Biochemist: The target is an HTH araC/xylS-type domain-containing protein from an unclassified Paenibacillus.

Target sequence: MDWLARMNRAMDYIEMNLTEEIEVDKVAQKACCSSHQFLRMFSYITNVTLTEYIRRRRLTLAAIDLQNNKAKVIDIAFKYGYESPVIFVRAFQLMHGVTPAKVRQEVIELKAYPRLSFHN

Starting minibinder sequence: GEEEIKKKYRPQIVERVKKGEPDKVLGDIIEESKSSSLSKEKQIEVIKELYELVIKNMKKNGSTEAVIRLIEFPYMEAVEETRKSNN

The two are predicted to dock like this:
Amino acid sequence: MDWLARMNRAMDYIEMNLTEEIEVDKVAQKACCSSHQFLRMFSYITNVTLTEYIRRRRLTLAAIDLQNNKAKVIDIAFKYGYESPVIFVRAFQLMHGVTPAKVRQEVIELKAYPRLSFHN
Amino acid sequence: GEEEIKKKYRPQIVERVKKGEPDKVLGDIIEESKSSSLSKEKQIEVIKELYELVIKNMKKNGSTEAVIRLIEFPYMEAVEETRKSNN
């Protein structure tokens, strides 16, 4: 039984695919368990759904992208799977408390959701 | 018997949790307890007692809540599976 290693492999897969569609079946495969069992276990361990975890991670990375490059806000929105820049801006502002434009223009300390890892 | 398993694993728990292997020692405890001639009730008692010691040592070594919950999940599933078995 190597739950720590299995879980870390699943988290690595999620992190490497935050700009792509993430399939629950593939995440669960990395953890060597069924999709149903993975979702139950993830929610139990983290107190958030997998969907909410991914959303938080994507918005954190989007903030880093805004601070580090000149890509248009619309392109960053699409990079992280948002169907429109309006939806992205609203989600970003709800989580970070500021607009993407303000983050690009100013040195602002943002709420970050770091990746999960299960190391001892 | 019951005491034989406990005597075997108590020192291993301390050592292997320090080595970062709490999931592996718990798995060995569950496997050996379920393979024993113990009744289902005694299997659950042994697993629970040793699990609590694993958790105690993990907390002592500074394991995060997420890591502790990751270990707790297979423990709970093992207890539930043992209660459901037809033996």

Structural biologist: Every structure and binding outcome here is a prediction, with no experimental measurement behind it.

Biochemist: What does P22T do to the binder?

Structural biologist: Predicted affinity falls. In the parent sequence, P22 sits in helix 2 against the target's L4, while the threonine design has no reliable bound pose. Proline's ring may supply both a nonpolar surface and a backbone constraint that threonine lacks.

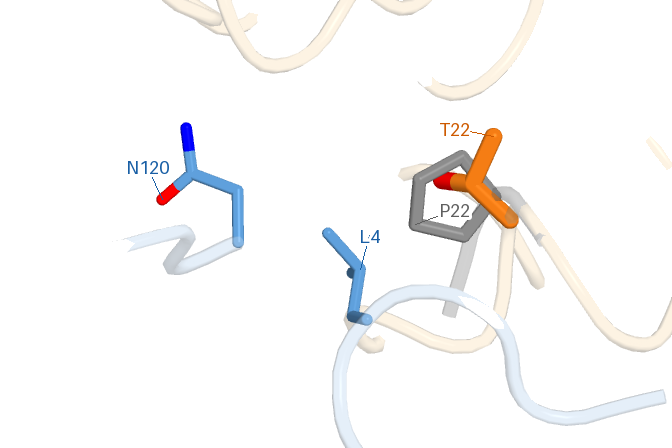
P22T near target L4 and N120, with the old side chain gray, the new one orange and target residues blue. These views use one predicted model apiece and draw its polar contacts as dashes; the discussion ignores those that don't recur across predictions.

Biochemist: And F73H, in helix 4?

Structural biologist: The modelled interaction gets weaker. F73 lies against target R40, M41 and Y44, and with histidine the binding geometry becomes uncertain. A smaller, more polar ring probably covers that patch less well.

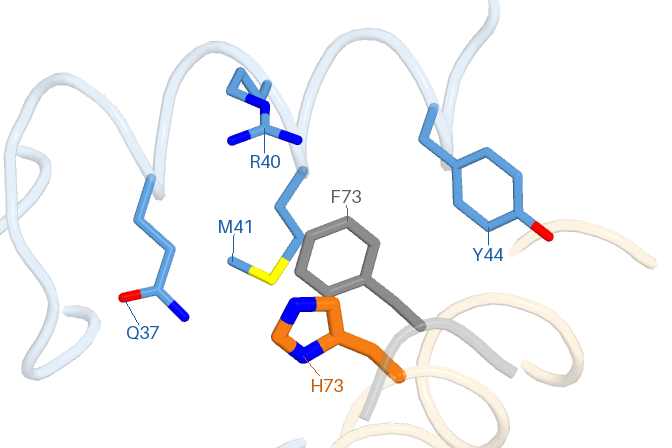
F73H with target Q37, R40, M41 and Y44.

Biochemist: How does P22H fare?

Structural biologist: Computed binding goes down, with no dependable placement on the target. Like threonine, histidine replaces the rigid nonpolar contact to target L4 with something more polar and flexible.

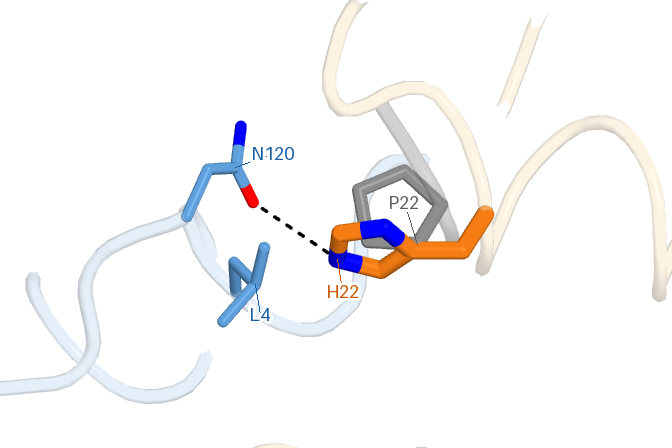
P22H beside target L4 and N120.

Biochemist: What about G27L, also in helix 2?

Structural biologist: It is predicted to be harmful. G27 only grazes target M1, and the leucine design finds no convincing pose. So faint a contact explains little, though there may be no room for a large side chain.

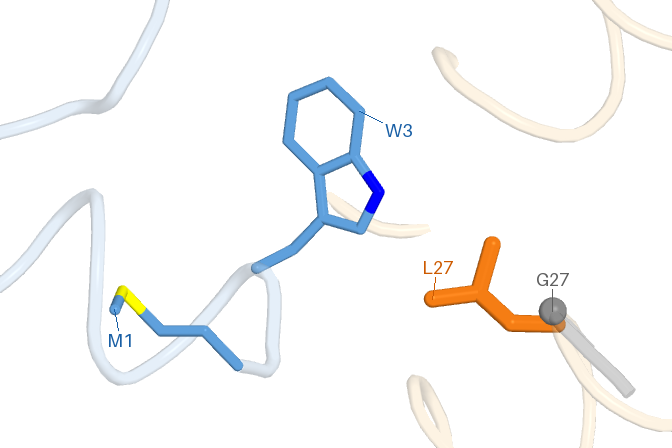
G27L near target M1 and W3.

Biochemist: What happens with K24F/A66E/R69A?

Structural biologist: Predicted affinity falls sharply, and the complex cannot be modelled with confidence. K24, in helix 2, just brushes target M1. In helix 4, A66 touches target F118, while R69 lies along target Y44 and I45 and hydrogen-bonds to the Y44 backbone and to N47. Losing the arginine or placing a charge beside F118 could each be costly, but this design cannot separate the substitutions.

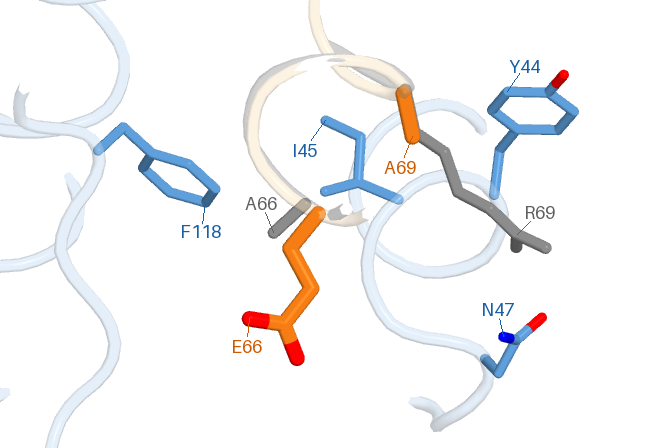
R69A and A66E laid onto the parent's pose, with target Y44, I45, N47 and F118.

Biochemist: And D23Y, in helix 2?

Structural biologist: The modelled interaction weakens. D23 nestles against target D2, W3 and L4 and hydrogen-bonds to the backbone of W3 and L4. Aspartate is well suited to capping exposed backbone NH groups at the start of a helix. Tyrosine presumably cannot take over that role, and its design has no settled pose.

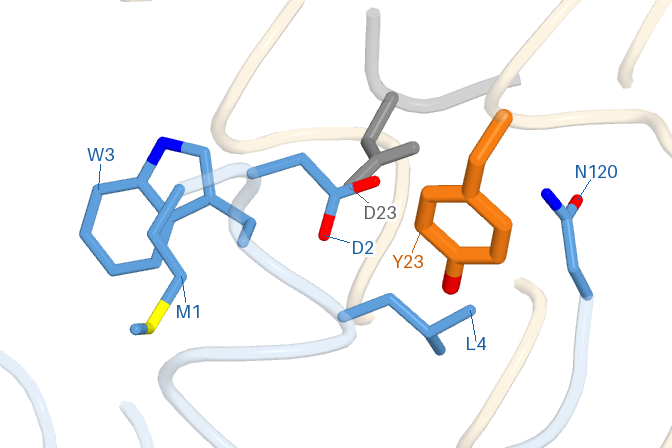
D23Y with target M1, D2, W3, L4 and N120.

Biochemist: What does P22Y give?

Structural biologist: Computed binding goes down, and the pose is again uncertain. Three quite different side chains now fare worse than proline beside target L4, suggesting that its compact shape or backbone constraint matters more than extra surface.

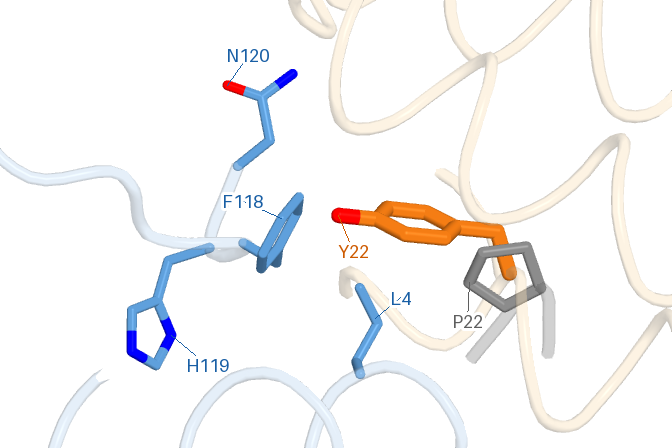
P22Y near target L4, F118, H119 and N120.

Biochemist: How about E77R, in helix 4?

Structural biologist: That is predicted to be harmful. E77 forms a salt bridge with target R40 and a hydrogen bond with Q37. The arginine design has no trustworthy pose, plausibly because an attractive pair becomes two neighbouring positive charges.

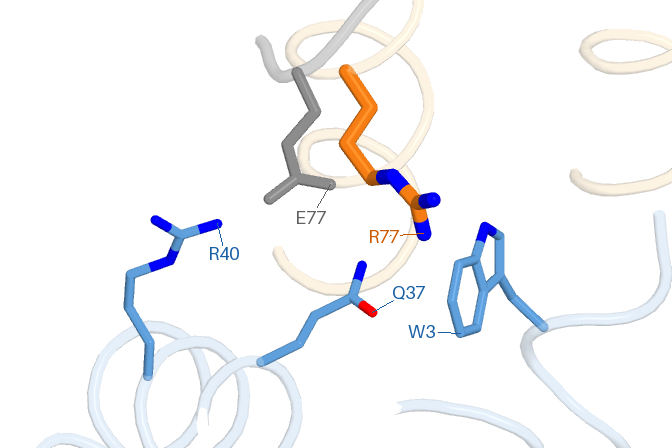
E77R with target W3, Q37 and R40.

Biochemist: And A66D?

Structural biologist: Predicted affinity falls, leaving the binder's placement unclear. Alanine's methyl group meets target F118, and a carboxylate probably pays too much to shed water beside that ring. The same might apply to the earlier A66E, though it was never isolated.

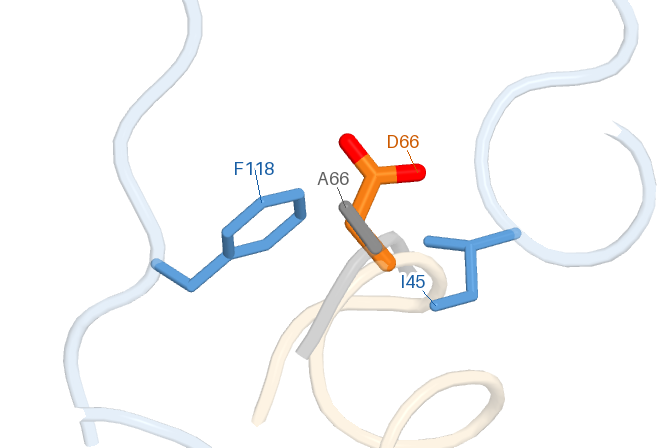
A66D near target I45 and F118.

Biochemist: What comes of S63A/E65I/A66P?

Structural biologist: The modelled interaction gets stronger, and this becomes the parent sequence. P66 keeps the contact with target F118 and adds L116. At loop position 63, alanine gives up serine's hydrogen bond to target N120, and the bond from R69 to target N47 also disappears. Position 65, in helix 4, has no consistent target contact either way. Proline is nonpolar and fits well near the start of a helix, so it may contribute, but the gain belongs to the three together.

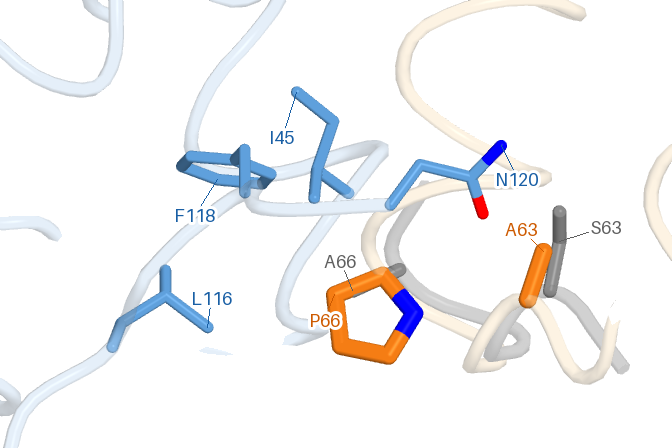
A66P and S63A with target I45, L116, F118 and N120.

Biochemist: What does E77R do in this new parent sequence?

Structural biologist: Computed binding goes down here too, with no reliable pose. The parent's E77 still pairs with target R40, so charge reversal remains the likely explanation.

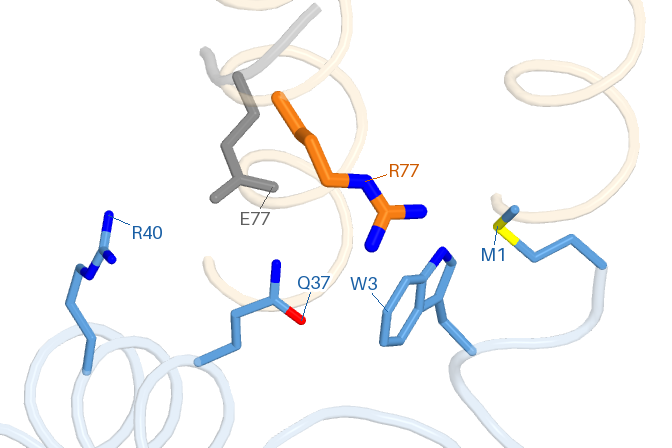
E77R in the updated parent, near target M1, W3, Q37 and R40.

Biochemist: And L70M/E72I/F73Y, all in helix 4?

Structural biologist: Predicted affinity drops steeply, and no convincing complex emerges. L70 fits among target W3, L4, M7, I45 and F118, E72 hydrogen-bonds to target Y44, and F73 covers target R40, M41 and Y44. Methionine changes the shape in that hydrophobic cluster, isoleucine cannot make the side-chain hydrogen bond, and tyrosine adds a hydroxyl that needs room. Any of them could be responsible.

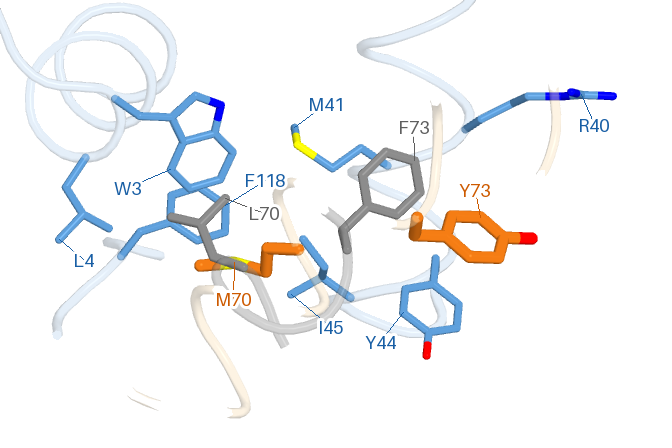
L70M and F73Y with target W3, L4, R40, M41, Y44, I45 and F118.

Biochemist: What about I55M, in helix 3?

Structural biologist: It is predicted to be helpful and is carried into the parent sequence. Neither side chain makes lasting contact with the target. Elsewhere, V67 gains contact with target L4 and E72 settles against target Y44, while P74 loses target W3. Altered packing within the binder might shift helix 4, but the contacts don't establish a cause.

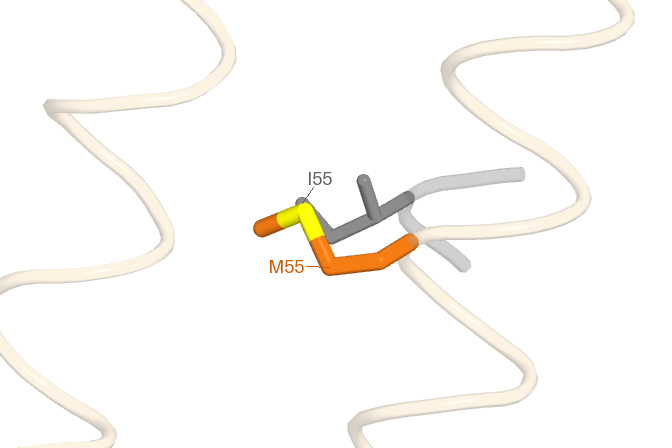
I55M, with no target residue close enough to be drawn.

Biochemist: How does R69Q turn out?

Structural biologist: The modelled interaction gets much weaker. R69 now runs along target Y44 and I45 and hydrogen-bonds to the I45 backbone. The glutamine design has no dependable pose, suggesting that a shorter, neutral side chain cannot match arginine's reach and hydrogen bonding.

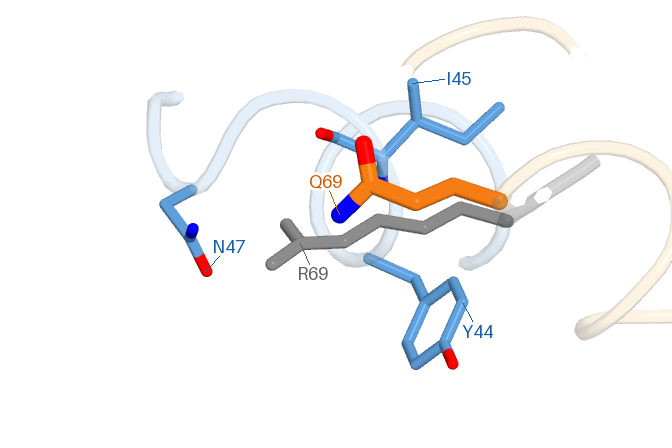
R69Q beside target Y44, I45 and N47.

Biochemist: And S33T, in helix 2?

Structural biologist: Computed binding stays about the same. Neither residue engages the target steadily, which fits a tolerated, conservative substitution. P74 regains contact with target W3 without evident benefit, and the parent sequence keeps S33.

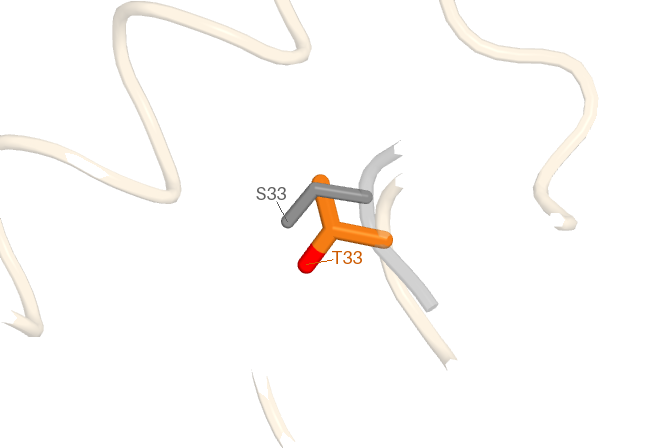
S33T, with no target residue near enough to show.

Biochemist: What does P74L do?

Structural biologist: Predicted affinity rises substantially, and L74 joins the parent sequence. In this helix 4 position, the parent's proline touches target M1, whereas leucine rests against target W3. R69 also regains its hydrogen bond to the backbone of target Y44. Leucine probably covers the tryptophan ring better, and removing a mid-helix proline may let the main binding helix form more regularly.

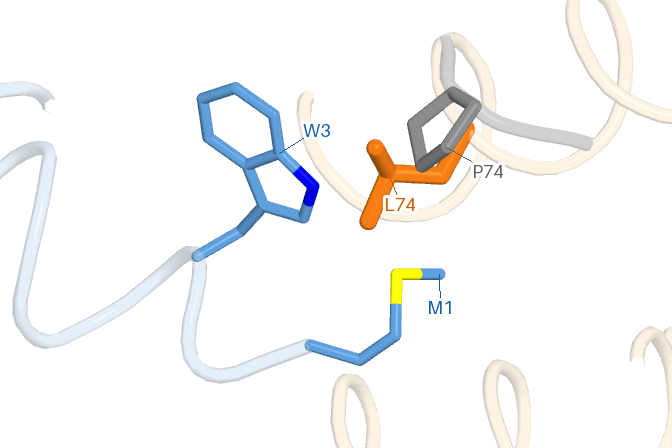
P74L with target M1 and W3.

Biochemist: What about D23A/R69F/E77N?

Structural biologist: The combination is predicted to be very harmful, with no credible bound pose. It removes the side chains behind D23's hydrogen bonds to the backbone of target W3 and L4, R69's bond to the target Y44 backbone, and E77's salt bridge to target R40. Each position was sensitive on its own earlier, but their shares of this loss are unknown.

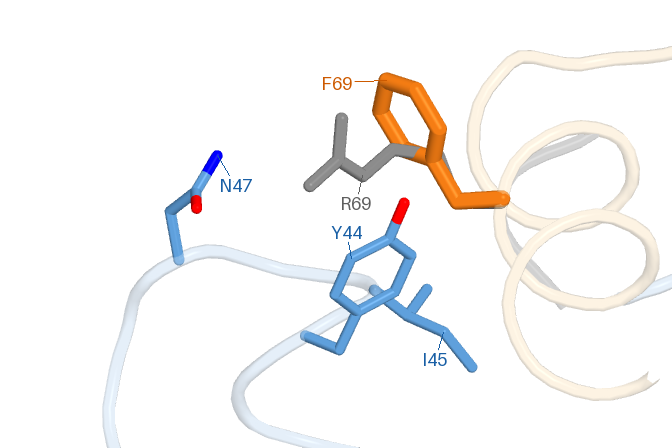
R69F laid onto the parent's pose, with target Y44, I45 and N47.

Biochemist: And E77P?

Structural biologist: Computed binding goes down sharply. The salt bridge to target R40 is lost, P77 makes no consistent target contact, and neighbouring M76 comes away from target Y44. As with arginine, the missing negative charge probably matters, and proline may also distort helix 4.

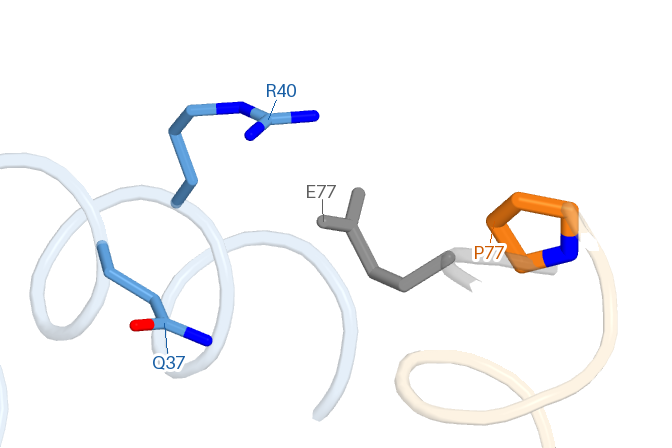
E77P near target Q37 and R40.

Biochemist: Which design is best overall?

Structural biologist: The one carrying I55M/S63A/E65I/A66P/P74L. Its predicted binding is far stronger than the starting design's, and its interface is modelled with confidence.

Final sequence: GEEEIKKKYRPQIVERVKKGEPDKVLGDIIEESKSSSLSKEKQIEVIKELYELVMKNMKKNGATIPVIRLIEFLYMEAVEETRKSNN

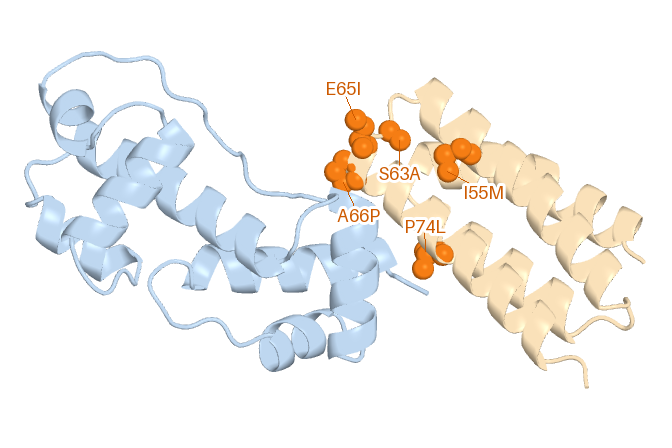
The whole final complex, with the target pale blue, the binder pale orange and side chains that differ from the start as orange spheres.

Biochemist: So what does this target want from a binder?

Structural biologist: The predictions favor a nonpolar face on helix 4, bordered by specific polar contacts. L70 sits centrally among target W3, L4, M7, I45 and F118. Around it, P66 meets target L116 and F118, V67 meets L4 and F118, F73 covers R40, M41 and Y44, and L74 rests on W3. Binder E72 and M76 also flank target Y44.

At the edges, the predictions favor aspartate at 23 for the backbone of target W3 and L4, arginine at 69 along target Y44 and I45, and glutamate at 77 opposite target R40. They disfavor replacing P22 with threonine, histidine or tyrosine, adding bulk at 27, or putting an acid at 66, histidine at 73 or a positive charge at 77. Proline depends on its setting: it is favored at 22 and accommodated at 66, but disfavored at 74 and 77, within the helix that carries most of the interface.